Target, a lipocalin family protein from Dyadobacter: MTKLLFALTIPLFLLACKKDSPKPDPTIQTIVGTWKHTAYEKNVNGVKTWAPIDVEPHYMTFRSDGLIVDSNGLPQCCAPKAYYVNGVLFEVQPKETVPVNDQCGLVDCISCDTWNIEQTENELIVTICQPHNLKSKYIRE

Starting nanobody, numbered sequentially along its chain: QVQLQESGGGLVQAGGSLRLSCAASGNTYSLYAMGWYRQAPGKEREFVAAILFGYRKVYADSVKGRFTISRDNAKNTVYLQMNSLKPEDTAVYYCASLLDDYWGQGTQVTVSS

Folding the sequences together gives this model.
């Protein structure tokens, strides 16, 4: 009876060792993954409302290193090099060579230094281009 | 506040091309989310195209492959290039600032068969 118990613990220990792989920076750990753009904030005569997006779905993906990528896995055009997550600054410093997204040369971006990302469980509110406060809502895919 | 001024409408034969312009004055960031809509006589206003959130371009199915939206930030202007025009494209075309719901006065596009 004692020998069977020791055999069962050895396999569990080996599985736990596989979880020692490096994890994302704690600041971004909970935003890693794919998010659907669902709404944007309108401000009409001082009244702020969320307008739904009724067009084809758009997705934004945060890699484990914090790089923002499009649906093809290439760097998203107009993405910032740094962003706040719930008030904590994260600077994107990819550990691997970042692929070139040739489509970005066709885009006339509005210059924005950082984004502000407010996360609750499965929702992001992304504010870009301070001080203009251009807000969008994303839901985890 | 933003003021929007449309131009480039007119009469064109089917298969022809037109380029509409929407010049914005005032707040330059209003161009961040700009759209084109159209309204034919007796019909509801319908979505045509938008440039969203700095870069994303979206089109109605009826115009995909024929119409192209673009933006020139230096001129505070959004364009709608309309190619392979059909009589069904006949409408008053409006540009709109989507973040604050400002609308232009509209420009007439008439496509003759």
């Amino acid at each position: 009876m004692t020998k069977l118990l020791f055999a069962l613990t050895i396999p569990l220990f080996l599985l736990a060792c596989k979880k020692d792989s490096p994890k994302p920076d704690p600041t971004i750990q909970t935003i890693v993954g794919t998010w659907k753009h669902t709404a944007y904030e309108k401000n009409v005569n001082g009244v702020k409302t969320w307008a739904p997006i009724d067009v084809e779905p758009h997705y934004m993906t945060f890699r484990s290193d914090g790089l923002i990528v499009d649906s093809n896995g290439l760097p998203q055009c107009c993405a910032p090099k740094a962003y706040y997550v719930n008030g904590v600054l994260f600077e994107v410093q990819p550990k691997e060579t970042v692929p070139v997204n040739d489509q970005c040369g066709l885009v006339d971006c509005i210059s924005c230094d950082t984004w502000n990302i407010e996360q609750t469980e499965n929702e992001l509110i992304v504010t870009i281009c301070q001080p203009h406060n251009l807000k969008s809502k994303y839901i985890r895919e | 506040q933003v003021q929007l001024q449309e131009s480039g409408g007119g009469l064109v034969q089917a298969g022809g091309s037109l380029r509409l312009s929407c010049a914005a004055s005032g707040n330059t960031y209003s161009l961040y989310a700009m759209g084109w809509y159209r309204q034919a006589p007796g019909k509801e206003r319908e979505f045509v195209a938008a440039i969203l959130f700095g870069y994303r371009k979206v089109y109605a199915d009826s115009v995909k492959g024929r119409f192209t939206i673009s933006r020139d930030n230096a001129k505070n202007t959004v364009y709608l290039q309309m190619n392979s025009l059909k009589p069904e494209d006949t409408a008053v075309y409006y540009c709109a600032s989507l973040l604050d719901d400002y609308w232009g006065q509209g420009t007439q596009v008439t496509v003759s068969s």

Every structure and binding outcome here is a computational prediction, and none comes from an experiment.

## Positions 32, 53, 99 and 100

Problem: What happens with histidine in place of the binder's Tyr32, leucine in place of Phe53, tyrosine in place of Leu99 and alanine in place of Asp100? Between them, the first three original residues touch the target's Tyr40, Ile110 and Leu134, among others.

Solution: Predicted affinity is far lower, and the starting sequence remains the working design. No reliable pose emerges, and no single mutation can be blamed.

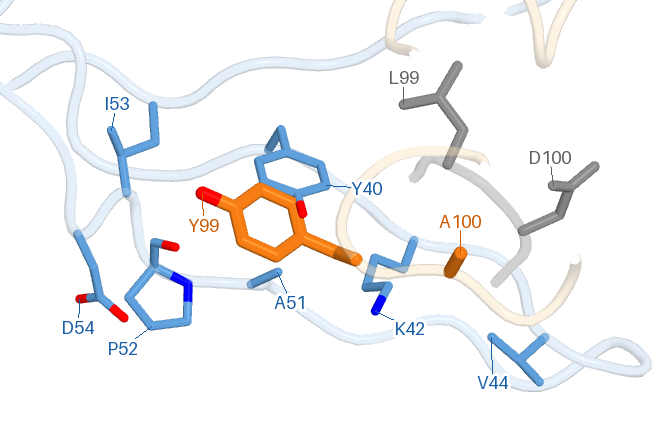
Tyrosine in place of Leu99 and alanine in place of Asp100, overlaid on the earlier pose near target Tyr40, Lys42 and Val44, with old side chains gray, new ones orange and target residues blue. In every panel, a dashed line is a polar contact in that particular model; the text goes by what most predictions agree on, which may be fewer bonds.

## Position 56

Problem: The binder's Arg56 hydrogen-bonds to the backbone of target Glu56 and rests against target His58. How does phenylalanine in place of Arg56 fare?

Solution: The variant is dropped, with much lower predicted affinity. Its placement is uncertain, but phenylalanine's inability to form side-chain hydrogen bonds may matter.

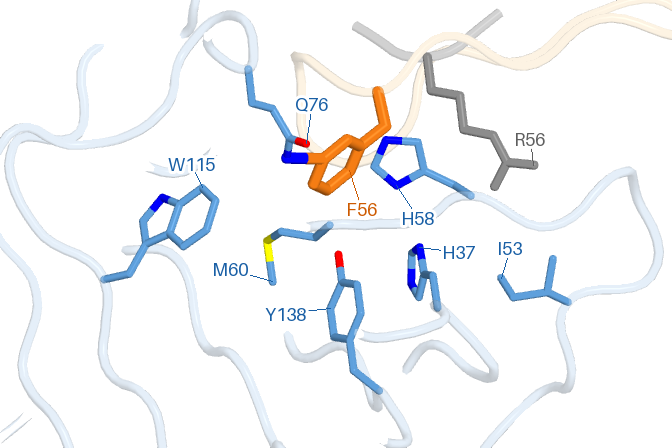
Phenylalanine in place of Arg56, with target His37, His58, Gln76 and Tyr138.

## Position 32

Problem: In CDR1, Tyr32 lies against the target's Ile110, Ile128, Cys129 and Leu134. What does methionine in place of Tyr32 do?

Solution: Predicted affinity is about the same, so tyrosine stays. Methionine retains the contacts with target Ile110 and Leu134, which suggests that a flexible hydrophobic side chain can stand in for the ring.

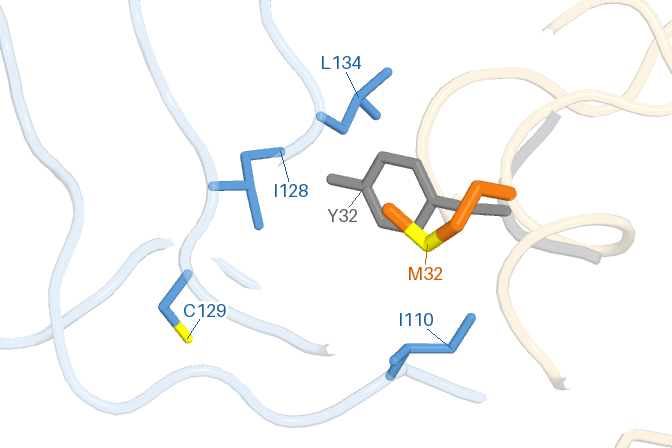
Methionine in place of Tyr32, with target Ile110, Ile128, Cys129 and Leu134.

## Position 58

Problem: Val58 in CDR2 touches only the target's Val55. What follows from tyrosine in place of Val58?

Solution: Predicted affinity is higher, and this becomes the working design. The pose shifts, with tyrosine hydrogen-bonding to target His37 and lying against target Ile53, Val55, Pro57 and His58. The ring probably covers loop surface that valine cannot reach, while its hydroxyl offers a polar anchor.

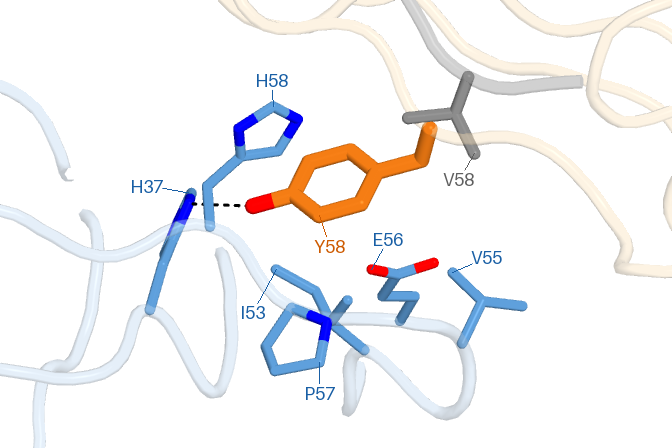
Tyrosine in place of Val58, with target His37, Ile53, Val55, Pro57 and His58.

## Position 100

Problem: Asp100 in CDR3 only grazes the target's Asn43 and Val44. Does glycine in place of Asp100 matter?

Solution: Predicted affinity is far lower, so aspartate is kept. The variant has no dependable pose, and the sparse original contacts do not explain the loss. Glycine may make the loop too flexible.

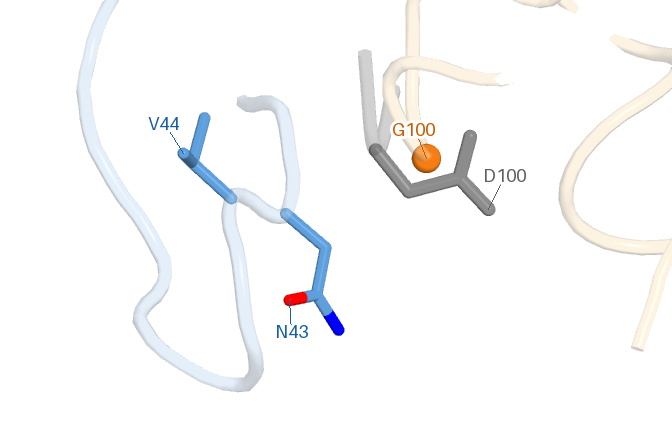
Glycine in place of Asp100, with target Asn43 and Val44.

## Position 29

Problem: In the working design, Tyr29 leans on the target's Leu134. What comes of asparagine in place of Tyr29?

Solution: There is little change in predicted affinity, and the mutation is not adopted. Asparagine touches and hydrogen-bonds to target His132, perhaps offsetting the lost hydrophobic contact.

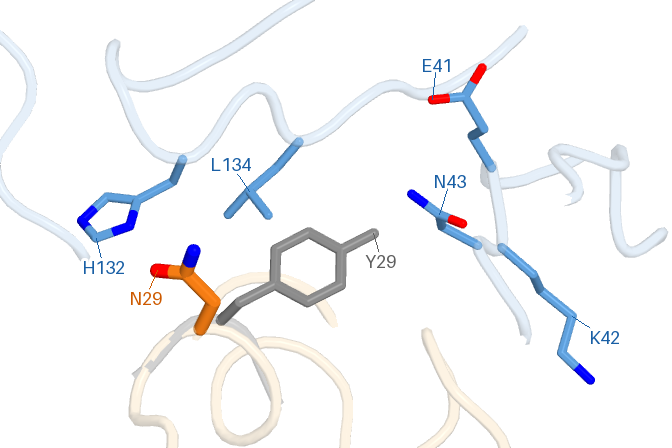
Asparagine in place of Tyr29, with target His132 and Leu134.

## Position 55

Problem: The binder's Tyr55 sits against the target's Cys78 and Val107. How does leucine in place of Tyr55 compare?

Solution: Leucine gives lower predicted affinity, so tyrosine stays. It reaches target Cys78 but not Val107, and binder Arg56 loses a hydrogen bond to target His37. The smaller side chain seems to fill this nonpolar patch less well.

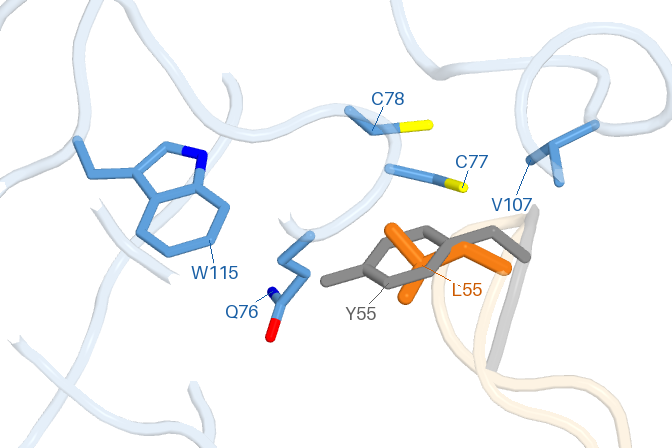
Leucine in place of Tyr55, with target Cys78, Val107 and Trp115.

## Aspartate at position 58

Problem: The binder's Tyr58 hydrogen-bonds to target His37 and covers the target loop around Val55. What about aspartate in place of Tyr58?

Solution: Predicted affinity is much lower, and the working design stands. The complex cannot be modelled with confidence. A short, charged side chain is plausibly a poor match for the nonpolar surface of target Ile53, Val55 and Pro57.

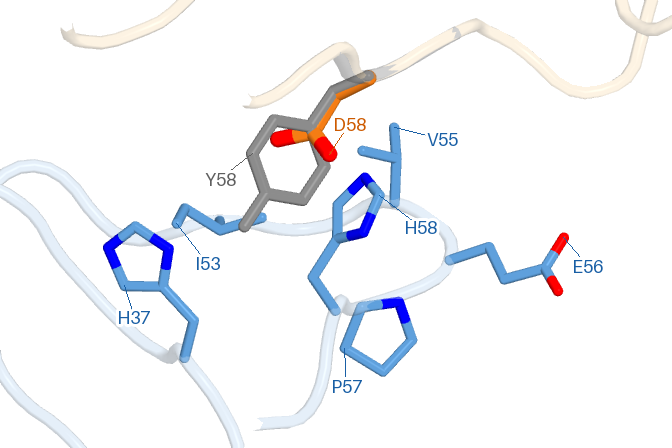
Aspartate in place of Tyr58, overlaid on the earlier pose near target His37, Ile53, Val55 and Glu56.

## Positions 55, 59, 98 and 101

Problem: What results from glycine in place of the binder's Tyr55, lysine in place of Tyr59, isoleucine in place of Leu98 and phenylalanine in place of Asp101? Tyr55 contacts target Cys78 and Val107, Tyr59 brushes target Val55, Leu98 meets target Tyr40, and Asp101 forms a salt bridge with target Lys42.

Solution: With far lower predicted affinity and no trustworthy pose, the variant is set aside. Removing the ring at 55 and the salt bridge could both be costly, though their effects cannot be separated.

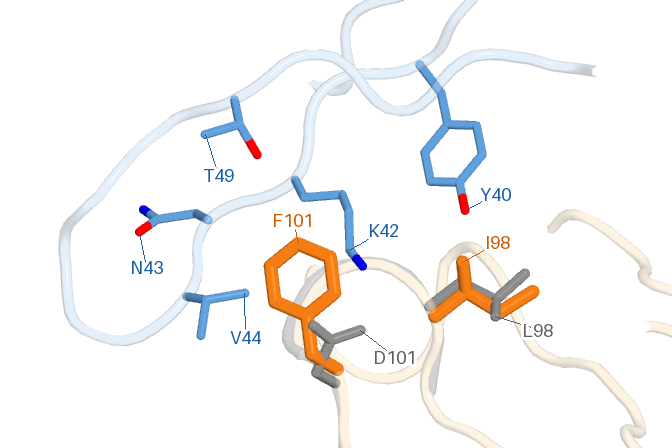
Phenylalanine in place of Asp101 and isoleucine in place of Leu98, overlaid on the earlier pose near target Tyr40, Lys42 and Val44.

## Lysine at position 55

Problem: What is the effect of lysine in place of Tyr55, the binder residue beside target Cys78 and Val107?

Solution: Predicted affinity is sharply lower, and tyrosine again stays. No convincing pose is found. Lysine loses the ring, as leucine does, and also brings a charge to a nonpolar patch, which may explain its larger penalty.

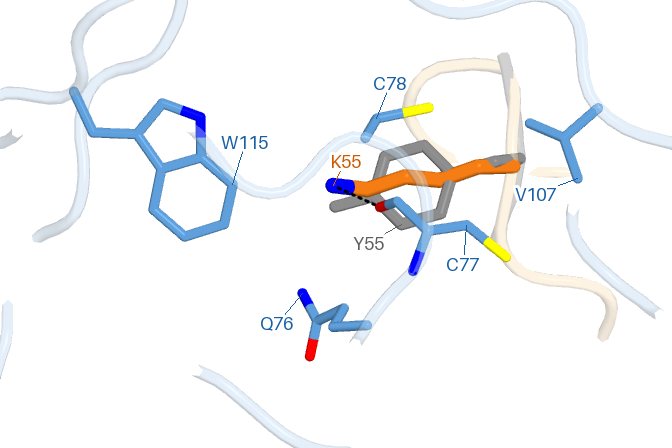
Lysine in place of Tyr55, with target Cys78, Val107 and Trp115.

## Asparagine at position 58

Problem: The binder's Tyr58 engages target His37, Ile53, Val55, Pro57 and His58. How does asparagine in place of Tyr58 perform?

Solution: This variant has lower predicted affinity and is not kept. Asparagine touches only target Val55 and makes no hydrogen bond to target His37. A polar group apparently needs tyrosine's reach and broad ring to serve as well here.

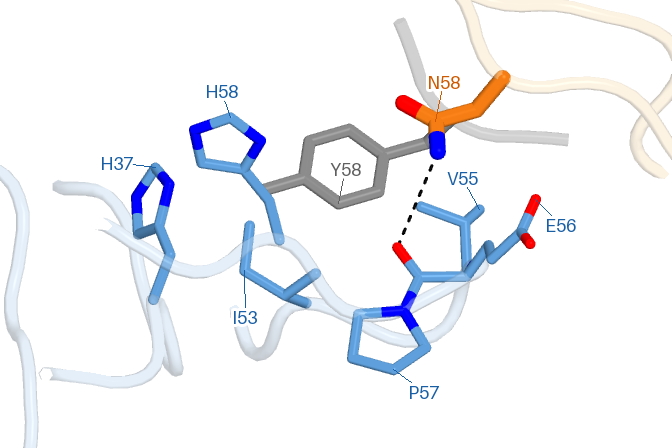
Asparagine in place of Tyr58, with target His37, Ile53, Val55 and Pro57.

## Position 99

Problem: Leu99 in CDR3 presses against target Tyr40 and shares a backbone hydrogen bond with target Asn43. What does serine in place of Leu99 change?

Solution: Predicted affinity is lower, so leucine remains. The backbone bond survives, but the Tyr40 contact disappears, as does the one between binder Tyr29 and target Leu134. Hydrophobic bulk probably helps seat this part of the binder.

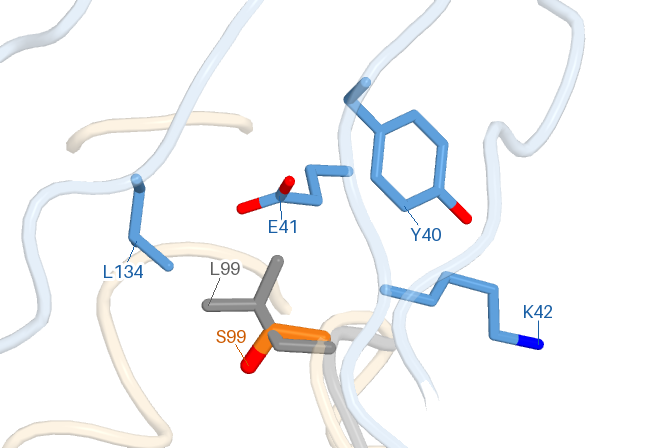
Serine in place of Leu99, with target Tyr40 and Leu134.

## Tyrosine at position 56

Problem: In the working design, Arg56 hydrogen-bonds to the target's His37, Gln76 and Tyr138 and touches its His58. What happens with tyrosine in place of Arg56?

Solution: Higher predicted affinity makes this the new working design. Tyrosine keeps hydrogen bonds to target Gln76 and Tyr138 while nestling against target His37, His58 and Tyr138. Binder Arg71 also gains a hydrogen bond to the backbone of target Asp108. Phenylalanine's poor showing suggests that the hydroxyl matters, although that variant precedes Tyr58 and the shift in pose.

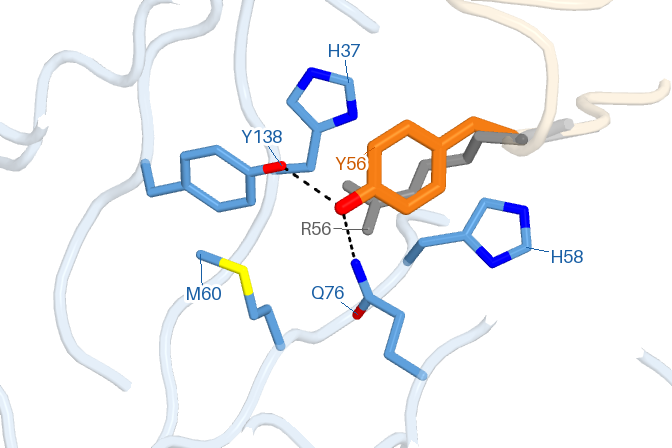
Tyrosine in place of Arg56, with target His37, His58, Gln76 and Tyr138.

## Positions 29, 32, 52 and 58

Problem: How does the binder respond to histidine in place of Tyr29, asparagine in place of Tyr32, tyrosine in place of Leu52 and methionine in place of Tyr58? Tyr29 touches target His132 and Leu134, Tyr32 target Ile110, and Leu52 target Tyr40, while Tyr58 hydrogen-bonds to target His37.

Solution: Predicted affinity is far lower, and none of the mutations is carried forward. The pose is unreliable. Losing Tyr58 is a plausible contributor, given the other replacements there, but this variant does not isolate it.

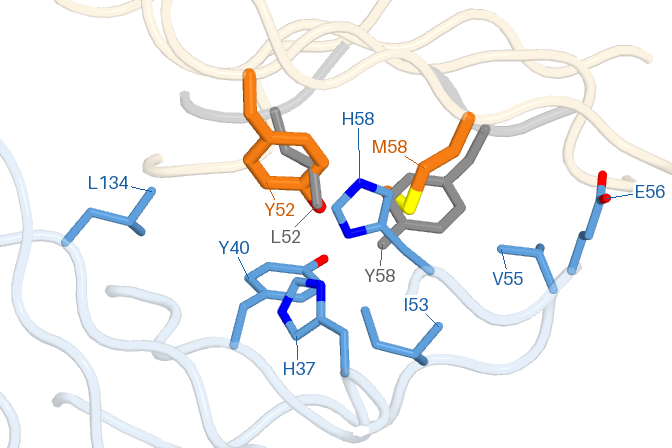
Methionine in place of Tyr58 and tyrosine in place of Leu52, with target His37, Tyr40 and Val55.

## Positions 52, 53, 54 and 57

Problem: What follows in CDR2 from isoleucine in place of Leu52, methionine in place of Phe53, methionine in place of Gly54 and leucine in place of Lys57? Leu52 and Phe53 touch target Tyr40, with Phe53 also reaching target Ile128, Leu134 and Lys135. Gly54 skims target Val107 and Asp108, and the Lys57 backbone hydrogen-bonds to target His58.

Solution: Predicted affinity is higher, and all four mutations enter the working design. Ile52 and Met53 still meet target Tyr40, and Met53 retains target Leu134. Met54 reaches target Ile110, while Leu57 keeps the backbone bond and adds contacts with target Leu106 and Val107. Wider hydrophobic coverage of that target loop is a likely reason, but the credit belongs to the set.

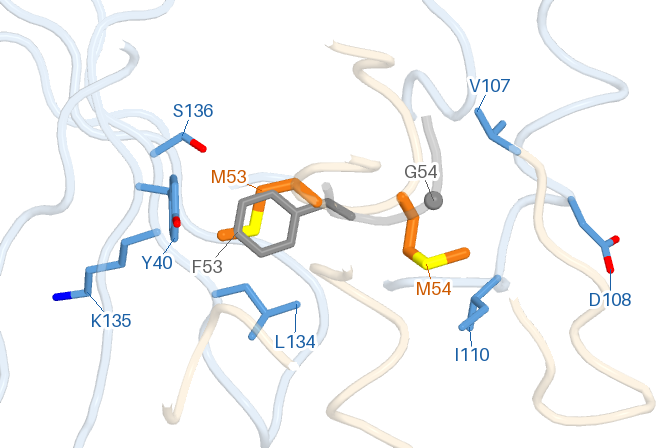
Methionines in place of Phe53 and Gly54, with target Tyr40, Val107, Ile110 and Leu134.

## The resulting design

The best design overall carries Ile52, Met53, Met54, Tyr56, Leu57 and Tyr58, all in CDR2, and its predicted affinity is far higher than the starting nanobody's.

Its sequence: QVQLQESGGGLVQAGGSLRLSCAASGNTYSLYAMGWYRQAPGKEREFVAAIIMMYYLYYADSVKGRFTISRDNAKNTVYLQMNSLKPEDTAVYYCASLLDDYWGQGTQVTVSS

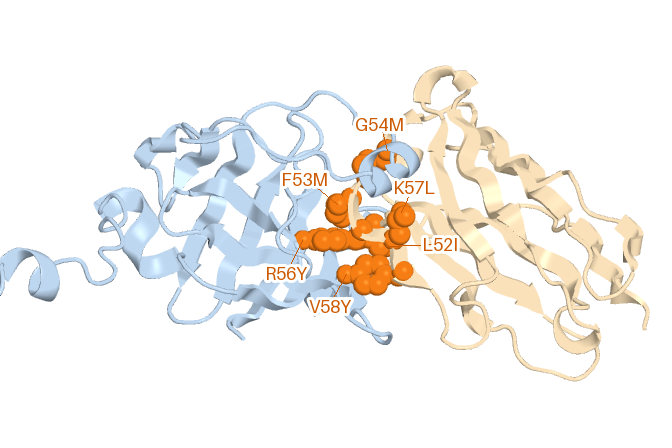
The whole final complex, with the target pale blue, the binder pale orange and side chains that differ from the start as orange spheres.

## What this target wants from a binder

The predictions favor an interface centered on CDR2, with tyrosines at binder positions 55, 56 and 58. In the final model, Tyr55 lies against target Cys77, Cys78 and Trp115, while Tyr56 and Tyr58 combine ring contacts with hydrogen bonds to target Tyr138 and His37, respectively. Hydrophobic side chains at binder positions 52, 53, 54 and 57 are favored as a group, covering target Tyr40, Leu106, Val107, Ile110 and Leu134.

In CDR3, the predictions favor keeping Leu99 and Asp100, even though neither side chain makes notable contact in the final model. Binder Asp101 supplies a salt bridge to target Lys42, but is never changed alone. CDR1 appears more tolerant, accepting either asparagine at 29 or methionine at 32 with little predicted change.

The predictions argue against leucine or lysine at binder position 55, short polar or acidic residues at 58, serine at 99 and glycine at 100. Phenylalanine at 56 is also disfavored, at least in the starting design.